The target is a head-tail adaptor protein from Nitrobacteraceae.

Target sequence: MRAGDLDRTIRIERATTTPNELGVPHAAWALVATMRAQVLQFATDDREGERGHTTDQTITFRTRWIDGVDLSNRVVYQDQPFTIRQIKEIGRRVGLDIVCERVGP

Starting nanobody, numbered sequentially along the chain: QVQLQESGGGLVQPGGSLRLSCAASGFTFINYLDSWVRQAPGEGREWVSTIWSIKGGKYYADSVKGRFTIARDNVKNTLYLLMDSLKSDDTAVYYCARTDAVYNNVAYWGQGTQVTVSS

Backbone model:
């Protein structure tokens, strides 16, 4: 993984719980890190099902290694939040491949 | 369409136990919060308990801590609330709710199930 290949920027965020006016916890997202990243893969997949059509956007971000990132985090890229589906460690703490998804109309 | 359906409510004596179920269907998001919220007659809604879908973190209101247990069965896509040592103050309609954590924090609600604790 070469530093010049990390030509995009992502935010990694973690959720904290914040009560709404009913006292129900909902997620409030706070910055963990701003990371340089390479987009390894971008795919759009239409799903047909009982709920009609949905569109999945799948993006894999390659970053330098950072401790403490897991599936409970989210990635924000170009102001869009993405769900983390999988995190793959590259080497021994050299980098991460963060497999992300966004489902929407 | 997404749907949440509660069941398992009923009449029970003080000190008794009940298990509520909430069956979920049609949801596609994987990072969400499942909650139980109750409403006693003439009162506003009161949060009871929440479980986070990813790490399974569990949260309880002080009024139920140590007596109630929240759990999920991921295979059945079903949320549970195990209620022990029930008191008359626990009488309420119990609702389940699922909140999308990542995209917009929008909550989806079930129709509720009545729990009555009375001698």
């Amino acid at each position: 993984m070469r530093a010049g290949d990390l030509d995009r920027t992502i935010r990694i965020e973690r959720a904290t719980t914040t009560p709404n006016e009913l006292g129900v916890p909902h997620a409030a997202w706070a910055l963990v890190a701003t990371m340089r990243a390479q987009v390894l893969q971008f795919a759009t997949d239409d799903r047909e099902g009982e709920r009609g059509h949905t569109t999945d956007q799948t993006i894999t971000f390659r970053t330098r290694w950072i401790d403490g990132v897991d599936l409970s985090n989210r990635v924000v890229y170009q102001d869009q939040p993405f769900t983390i589906r999988q995190i793959k460690e590259i080497g021994r703490r050299v980098g991460l491949d963060i497999v992300c998804e966004r489902v929407g109309p | 369409q997404v749907q949440l359906q509660e069941s398992g409510g009923g009449l029970v004596q003080p000190g008794g136990s009940l298990r509520l179920s909430c069956a979920a269907s049609g949801f596609t998001f994987i990072n969400y919060l499942d909650s139980w919220v109750r409403q006693a007659p003439g009162e506003g809604r009161e949060w009871v308990s929440t479980i986070w879908s990813i790490k399974g973190g569990k949260y309880y209101a002080d009024s139920v801590k140590g007596r109630f247990t929240i759990a999920r069965d991921n295979v059945k896509n079903t949320l549970y609330l195990l209620m022990d040592s029930l008191k008359s103050d626990d009488t309420a309609v119990y609702y389940c709710a699922r909140t999308d954590a990542v995209y917009n924090n929008v909550a989806y609600w079930g129709q509720g199930t009545q729990v009555t604790v009375s001698s």

Nothing here was measured in a lab: all structures and effects on binding are a model's predictions.

Upon G26S, the modeled complex formed about as readily as before, so the starting design remained the template. Neither glycine nor serine at this CDR1 position kept a steady hold on the target. In CDR3, a hydrogen bond to the backbone of target Ala27 passed from binder Asn105 to Asn104.

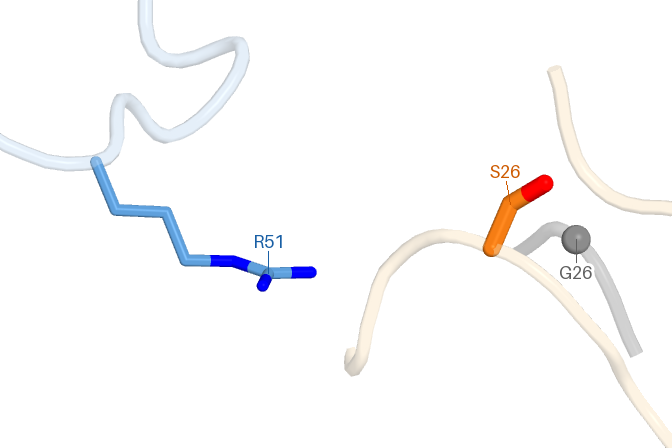
G26S near target Arg51, with the old side chain in gray, the new one in orange and the target in blue. Throughout, dashed lines are the polar contacts of just the one model drawn; the text counts only contacts that most of the models share.

When F29L was modeled, the complex was stabilized, and this mutant became the template. Neither residue at this CDR1 site made lasting contact with the target, so the contacts don't explain the gain. Leucine may have changed how the loop sat.

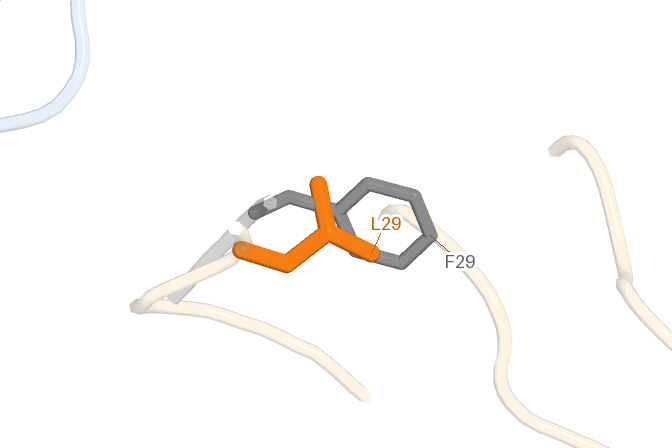
F29L, with no target residue close enough to draw.

By the model's reckoning, K55R was about as good a binder as the template, and it was not kept. In CDR2, Lys55 had formed a salt bridge with target Asp70 and rested against target Ser72. Arginine gave up the packing but preserved the bridge, suggesting that either positive side chain would serve.

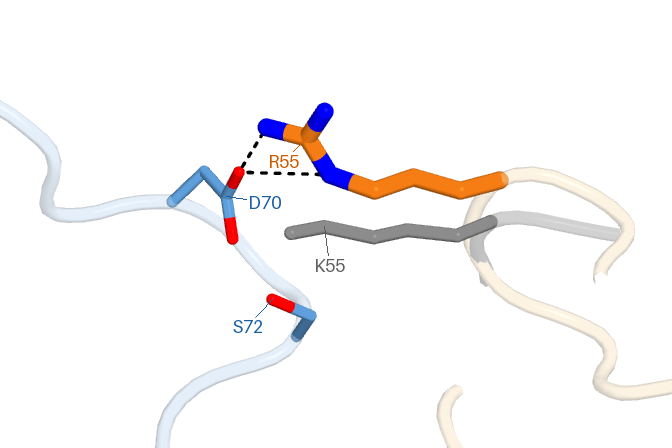
K55R beside target Asp70 and Ser72.

With N31S+S35I+K55R introduced, predicted affinity fell sharply, and the model could not place the binder reliably. In the template, Asn31 had hydrogen-bonded to the backbone of target Ser72, while Ser35 only grazed target Val24. Since K55R alone was tolerated, the trouble probably involved one or both CDR1 mutations.

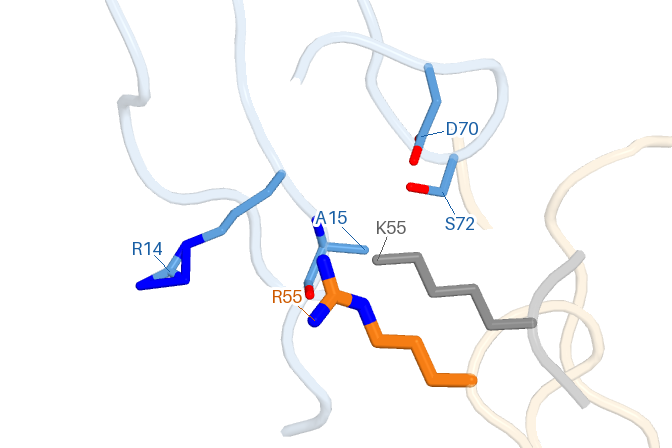
K55R from the triple mutant, with target Arg14, Ala15, Asp70 and Ser72.

Against the template, V102L was predicted to make the nanobody a poorer binder. This CDR3 residue kept its backbone hydrogen bond to target Arg74, but its packing moved from target Arg74 and Thr83 to Pro81. Binder Tyr103 gained a hydrogen bond to target Arg102, while CDR1 lost contacts with target Arg85 and Ser72. The longer side chain may have nudged the binder out of position.

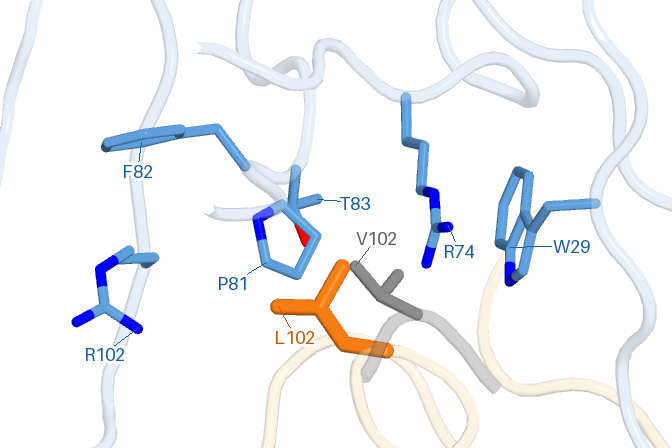
V102L among target Arg74, Pro81, Thr83 and Arg102.

The N31G+L33Q+Y59H mutant was expected to bind far less avidly than the template, and no convincing arrangement of the complex emerged. It replaced Asn31, bonded to target Ser72, along with Leu33 and Tyr59, which had lain against target His26 and Thr17, respectively. A looser CDR1 and less hydrophobic packing could both have contributed.

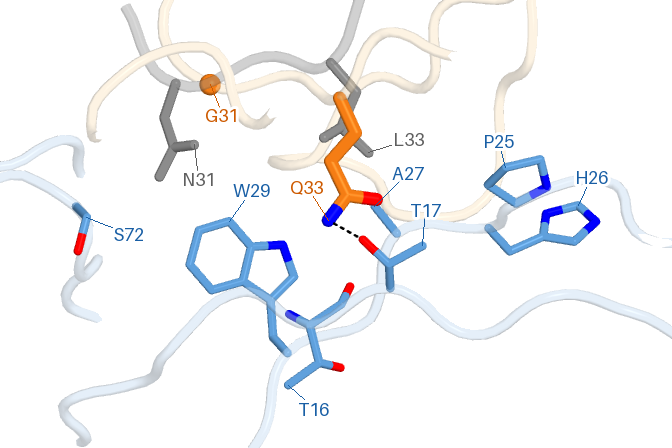
L33Q and N31G with target Thr17, His26, Trp29 and Ser72.

Upon K55I, the predicted complex formed far less readily, with the binder's position left uncertain. Isoleucine is branched and uncharged, so it cannot pair with target Asp70 as lysine and arginine had. This template appeared to depend on that salt bridge.

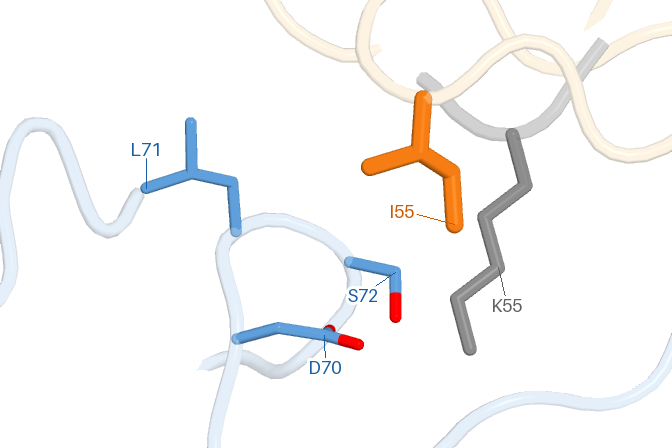
K55I near target Asp70, Leu71 and Ser72.

When N31R+L33V+Y103F was modeled, the complex was severely destabilized and had no dependable geometry. The original residues had met target Ser72, His26 and Pro81, respectively. The mutant added bulk and charge at 31, shortened the side chain at 33 and removed a hydroxyl at 103, and these effects could not be separated.

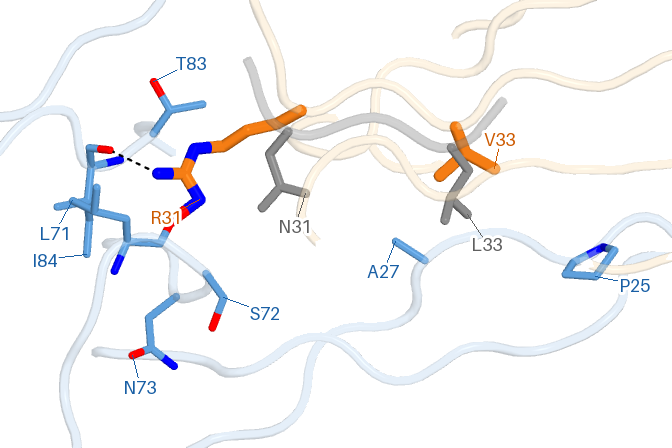
N31R and L33V with target Pro25, Ala27, Leu71 and Ser72.

The model judged A101W a weaker binder than the template. In CDR3, Ala101 had hydrogen-bonded through its backbone to target Trp29. Tryptophan instead pressed against target Ala15, Ala27 and Trp29 and bonded to the Ser72 backbone. Although other contacts formed too, binder Asn31, Leu33 and Trp52 lost their respective holds on target Ser72, His26 and Ala15. The large ring seems to have made room for itself at its neighbors' expense.

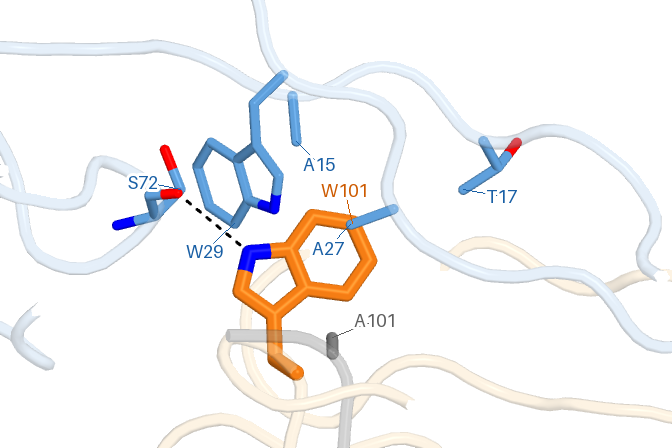
A101W among target Ala15, Ala27, Trp29 and Ser72.

With L33Y+G57E+N105R introduced, computed affinity rose, and all three mutations entered the template. Where Leu33 had met only target His26, Tyr33 lay against Thr17, His26 and Ala27 and hydrogen-bonded to Thr17 and the Ala27 backbone. A ring tipped with a hydroxyl plausibly suits these strands, which offer both packing surface and polar partners. Binder Glu57 and Arg105 only brushed target Thr17 and Val103, respectively.

Elsewhere, binder Tyr103 gained a bond to the backbone of target Pro81, and Lys55 lost its salt bridge, which was evidently dispensable in this setting. Tyr33 made the most visible difference, but this mutant alone could not assign the credit.

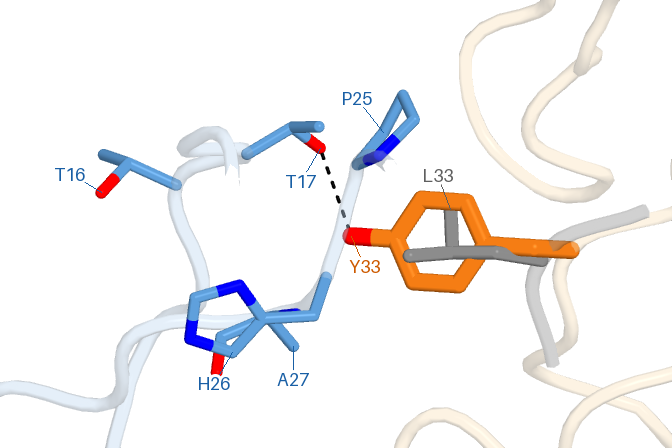
L33Y with target Thr17, Pro25, His26 and Ala27.

Against the new template, Y33L+W52N+N104G was predicted to give a much poorer binder. Leucine at 33 retained only the contact with target His26, and asparagine at 52 lost tryptophan's packing on target Ala15. Glycine at 104 gave up asparagine's packing and hydrogen bond at target Ala27 and scarcely reached His26. Together, the smaller side chains probably left too little covering these strands.

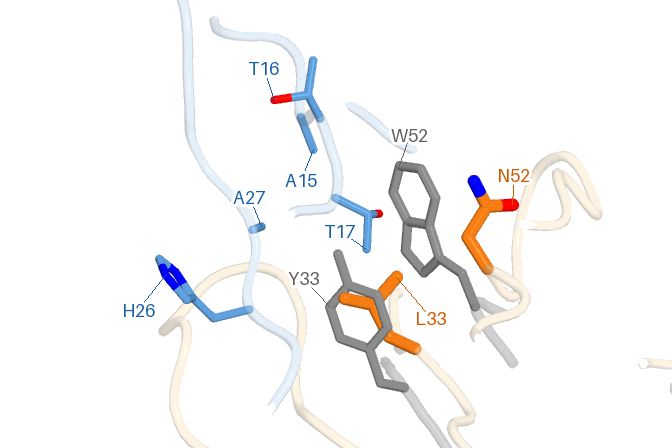
Y33L and W52N with target Ala15, Thr17, His26 and Ala27.

The Y33T mutant was expected to bind less avidly than the template. Threonine kept none of tyrosine's contacts with target Thr17, His26 and Ala27, and new contacts from binder Asn31, Trp52 and Ile54 did not make up the difference. This single mutation showed that Tyr33 mattered in the model, presumably for its reach and broad ring.

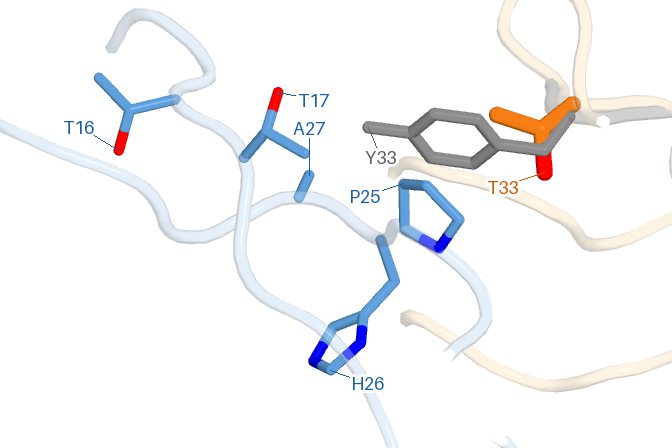
Y33T beside target Thr17, His26 and Ala27.

Upon N31P, the modeled complex formed more readily, and the mutant became the template. Proline traded asparagine's hydrogen bond to the backbone of target Ser72 for packing against the same residue. Next door, binder Ile30 shifted from target Leu71 and Arg85 to Thr83. Proline restricts the backbone, and it may have held CDR1 in a shape that fit this target loop.

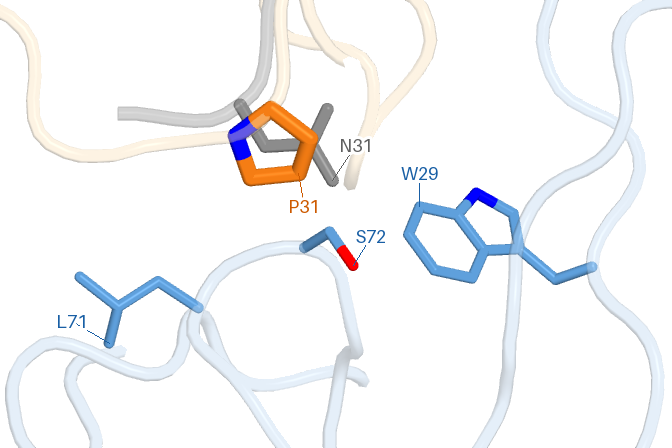
N31P near target Trp29, Leu71 and Ser72.

When Y103E was modeled, the complex was strongly destabilized. Binder Tyr103 had leaned on target Pro81 and hydrogen-bonded to its backbone, whereas glutamate merely skimmed target Val103. Aromatic rings pack well against proline, and a flexible, charged side chain was probably a poor substitute.

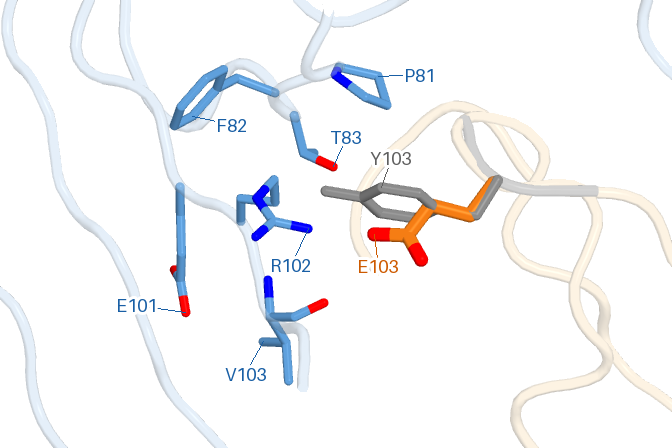
Y103E with target Pro81, Thr83, Glu101 and Val103.

By the model's estimate, E57R was a far weaker binder than the template. Glu57 in CDR2 had hardly touched target Thr17, and arginine found no stable partner. However, binder Tyr33 lost its contacts with target Thr17 and its bond to the His26 backbone. The longer, oppositely charged side chain may therefore have acted indirectly, by unsettling the tyrosine.

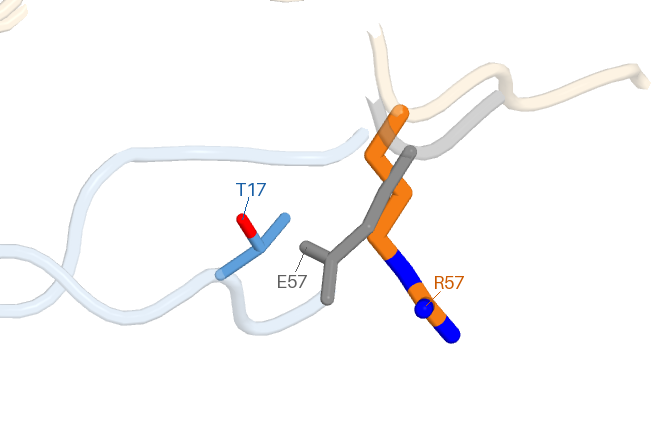
E57R near target Thr17.

With Y33S+T50M+A101Y introduced, predicted affinity dropped steeply, and the model settled on no clear binding mode. Serine removed the ring spanning target Thr17, His26 and Ala27, while bulkier residues replaced Thr50 against target Pro25 and Ala101 beside target Trp29. The result echoed the earlier costs of shrinking 33 and enlarging 101, though methionine's part remained unknown.

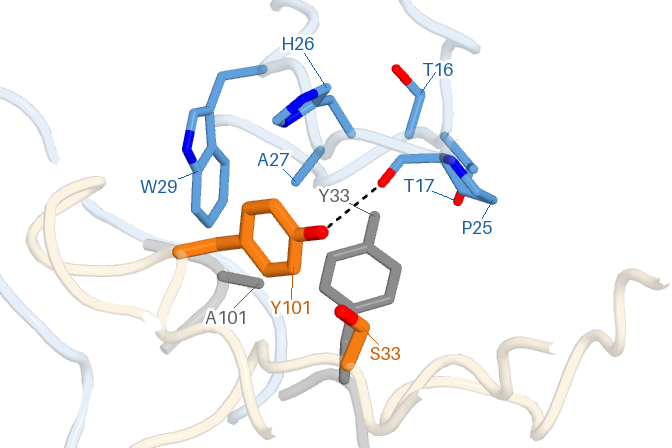
Y33S and A101Y with target Thr17, His26, Ala27 and Trp29.

Compared with the template, I30R+P31V+Y33R was predicted to leave a far poorer binder, one that could not be positioned with confidence. These CDR1 residues had covered target Thr83, Ser72 and the patch around His26. Burying arginines is costly without acidic partners, and losing proline may have loosened the loop, but no single cause was isolated.

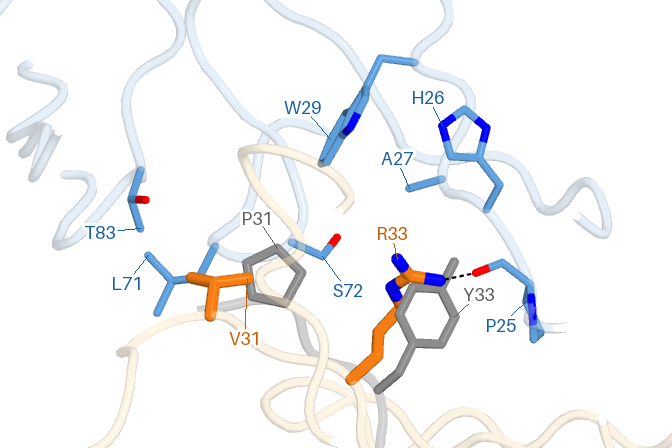
Y33R and P31V with target His26, Ala27, Ser72 and Thr83.

The Y33Q+Y59W+A101F mutant was expected to bind much less avidly than the template, and it also yielded no trustworthy structure of the complex. It removed the Tyr33 ring, enlarged Tyr59 where it had met target Thr17 and Pro25, and put an aromatic residue in place of Ala101 by target Trp29. Lost packing combined with crowding was again a plausible reading.

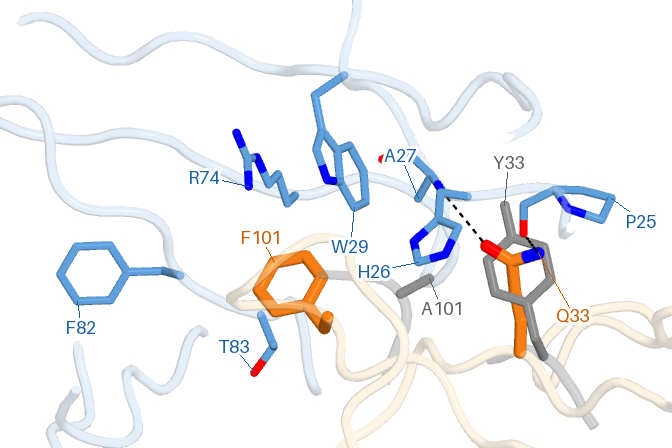
Y33Q and A101F with target Pro25, His26, Ala27 and Trp29.

Upon P31S, the computed complex formed much less readily. Serine lost proline's packing against target Ser72 and only grazed Leu71. Binder Ile30, Trp52 and Ile54 picked up contacts, but Tyr33 lost its hydrogen bonds to the backbone of target His26 and Ala27. That supported the idea that proline helped to position the rest of CDR1.

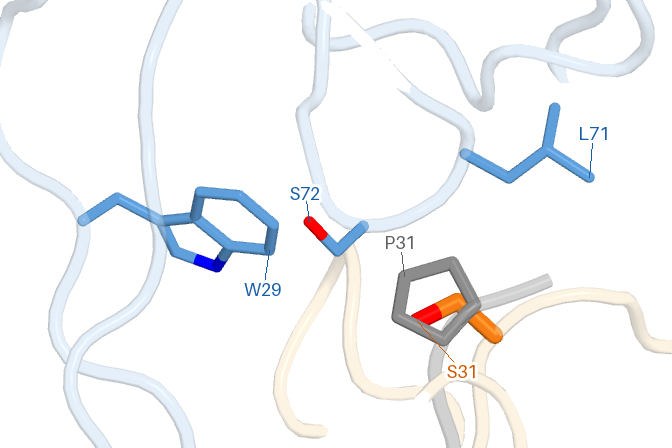
P31S near target Trp29, Leu71 and Ser72.

The best design of the series carried F29L+N31P+L33Y+G57E+N105R. It ranked far above the starting nanobody, and its interface was predicted with confidence.

Final sequence: QVQLQESGGGLVQPGGSLRLSCAASGFTLIPYYDSWVRQAPGEGREWVSTIWSIKGEKYYADSVKGRFTIARDNVKNTLYLLMDSLKSDDTAVYYCARTDAVYNRVAYWGQGTQVTVSS

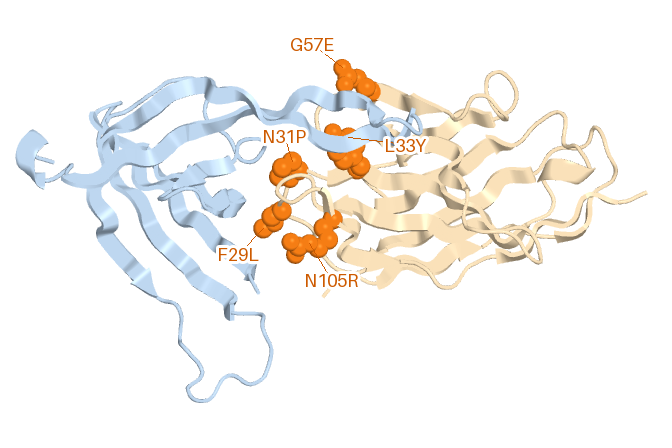
The final complex, with the target in pale blue, the binder in pale orange and the side chains that differ from the start as orange spheres.

For this target, the predictions favor a binder that covers the strands around target Thr17, His26 and Ala27 while also reaching Ser72 and Pro81. In the binder, that means tyrosine at 33 for packing and hydrogen bonds, a rigid proline at 31 against target Ser72, and tyrosine at 103 over target Pro81. A small alanine at 101 and a compact valine at 102 suit the stretch where the CDR3 backbone bonds to target Trp29 and Arg74. Leucine is preferred to phenylalanine at binder position 29, and glutamate to arginine at 57, despite little or no direct contact. Binder Ile30, Trp47, Thr50, Trp52, Ile54, Tyr59 and Asn104 complete the modeled interface, mostly through packing, though none was varied alone.

The predictions argue against shrinking binder position 33, adding bulk at 101 or 102, or placing serine at 31, arginine at 57 or glutamate at 103. They also favor keeping a positive charge at 55 wherever it pairs with target Asp70. New contacts are best weighed against those they displace, since several mutants gained some and were still predicted to bind less well.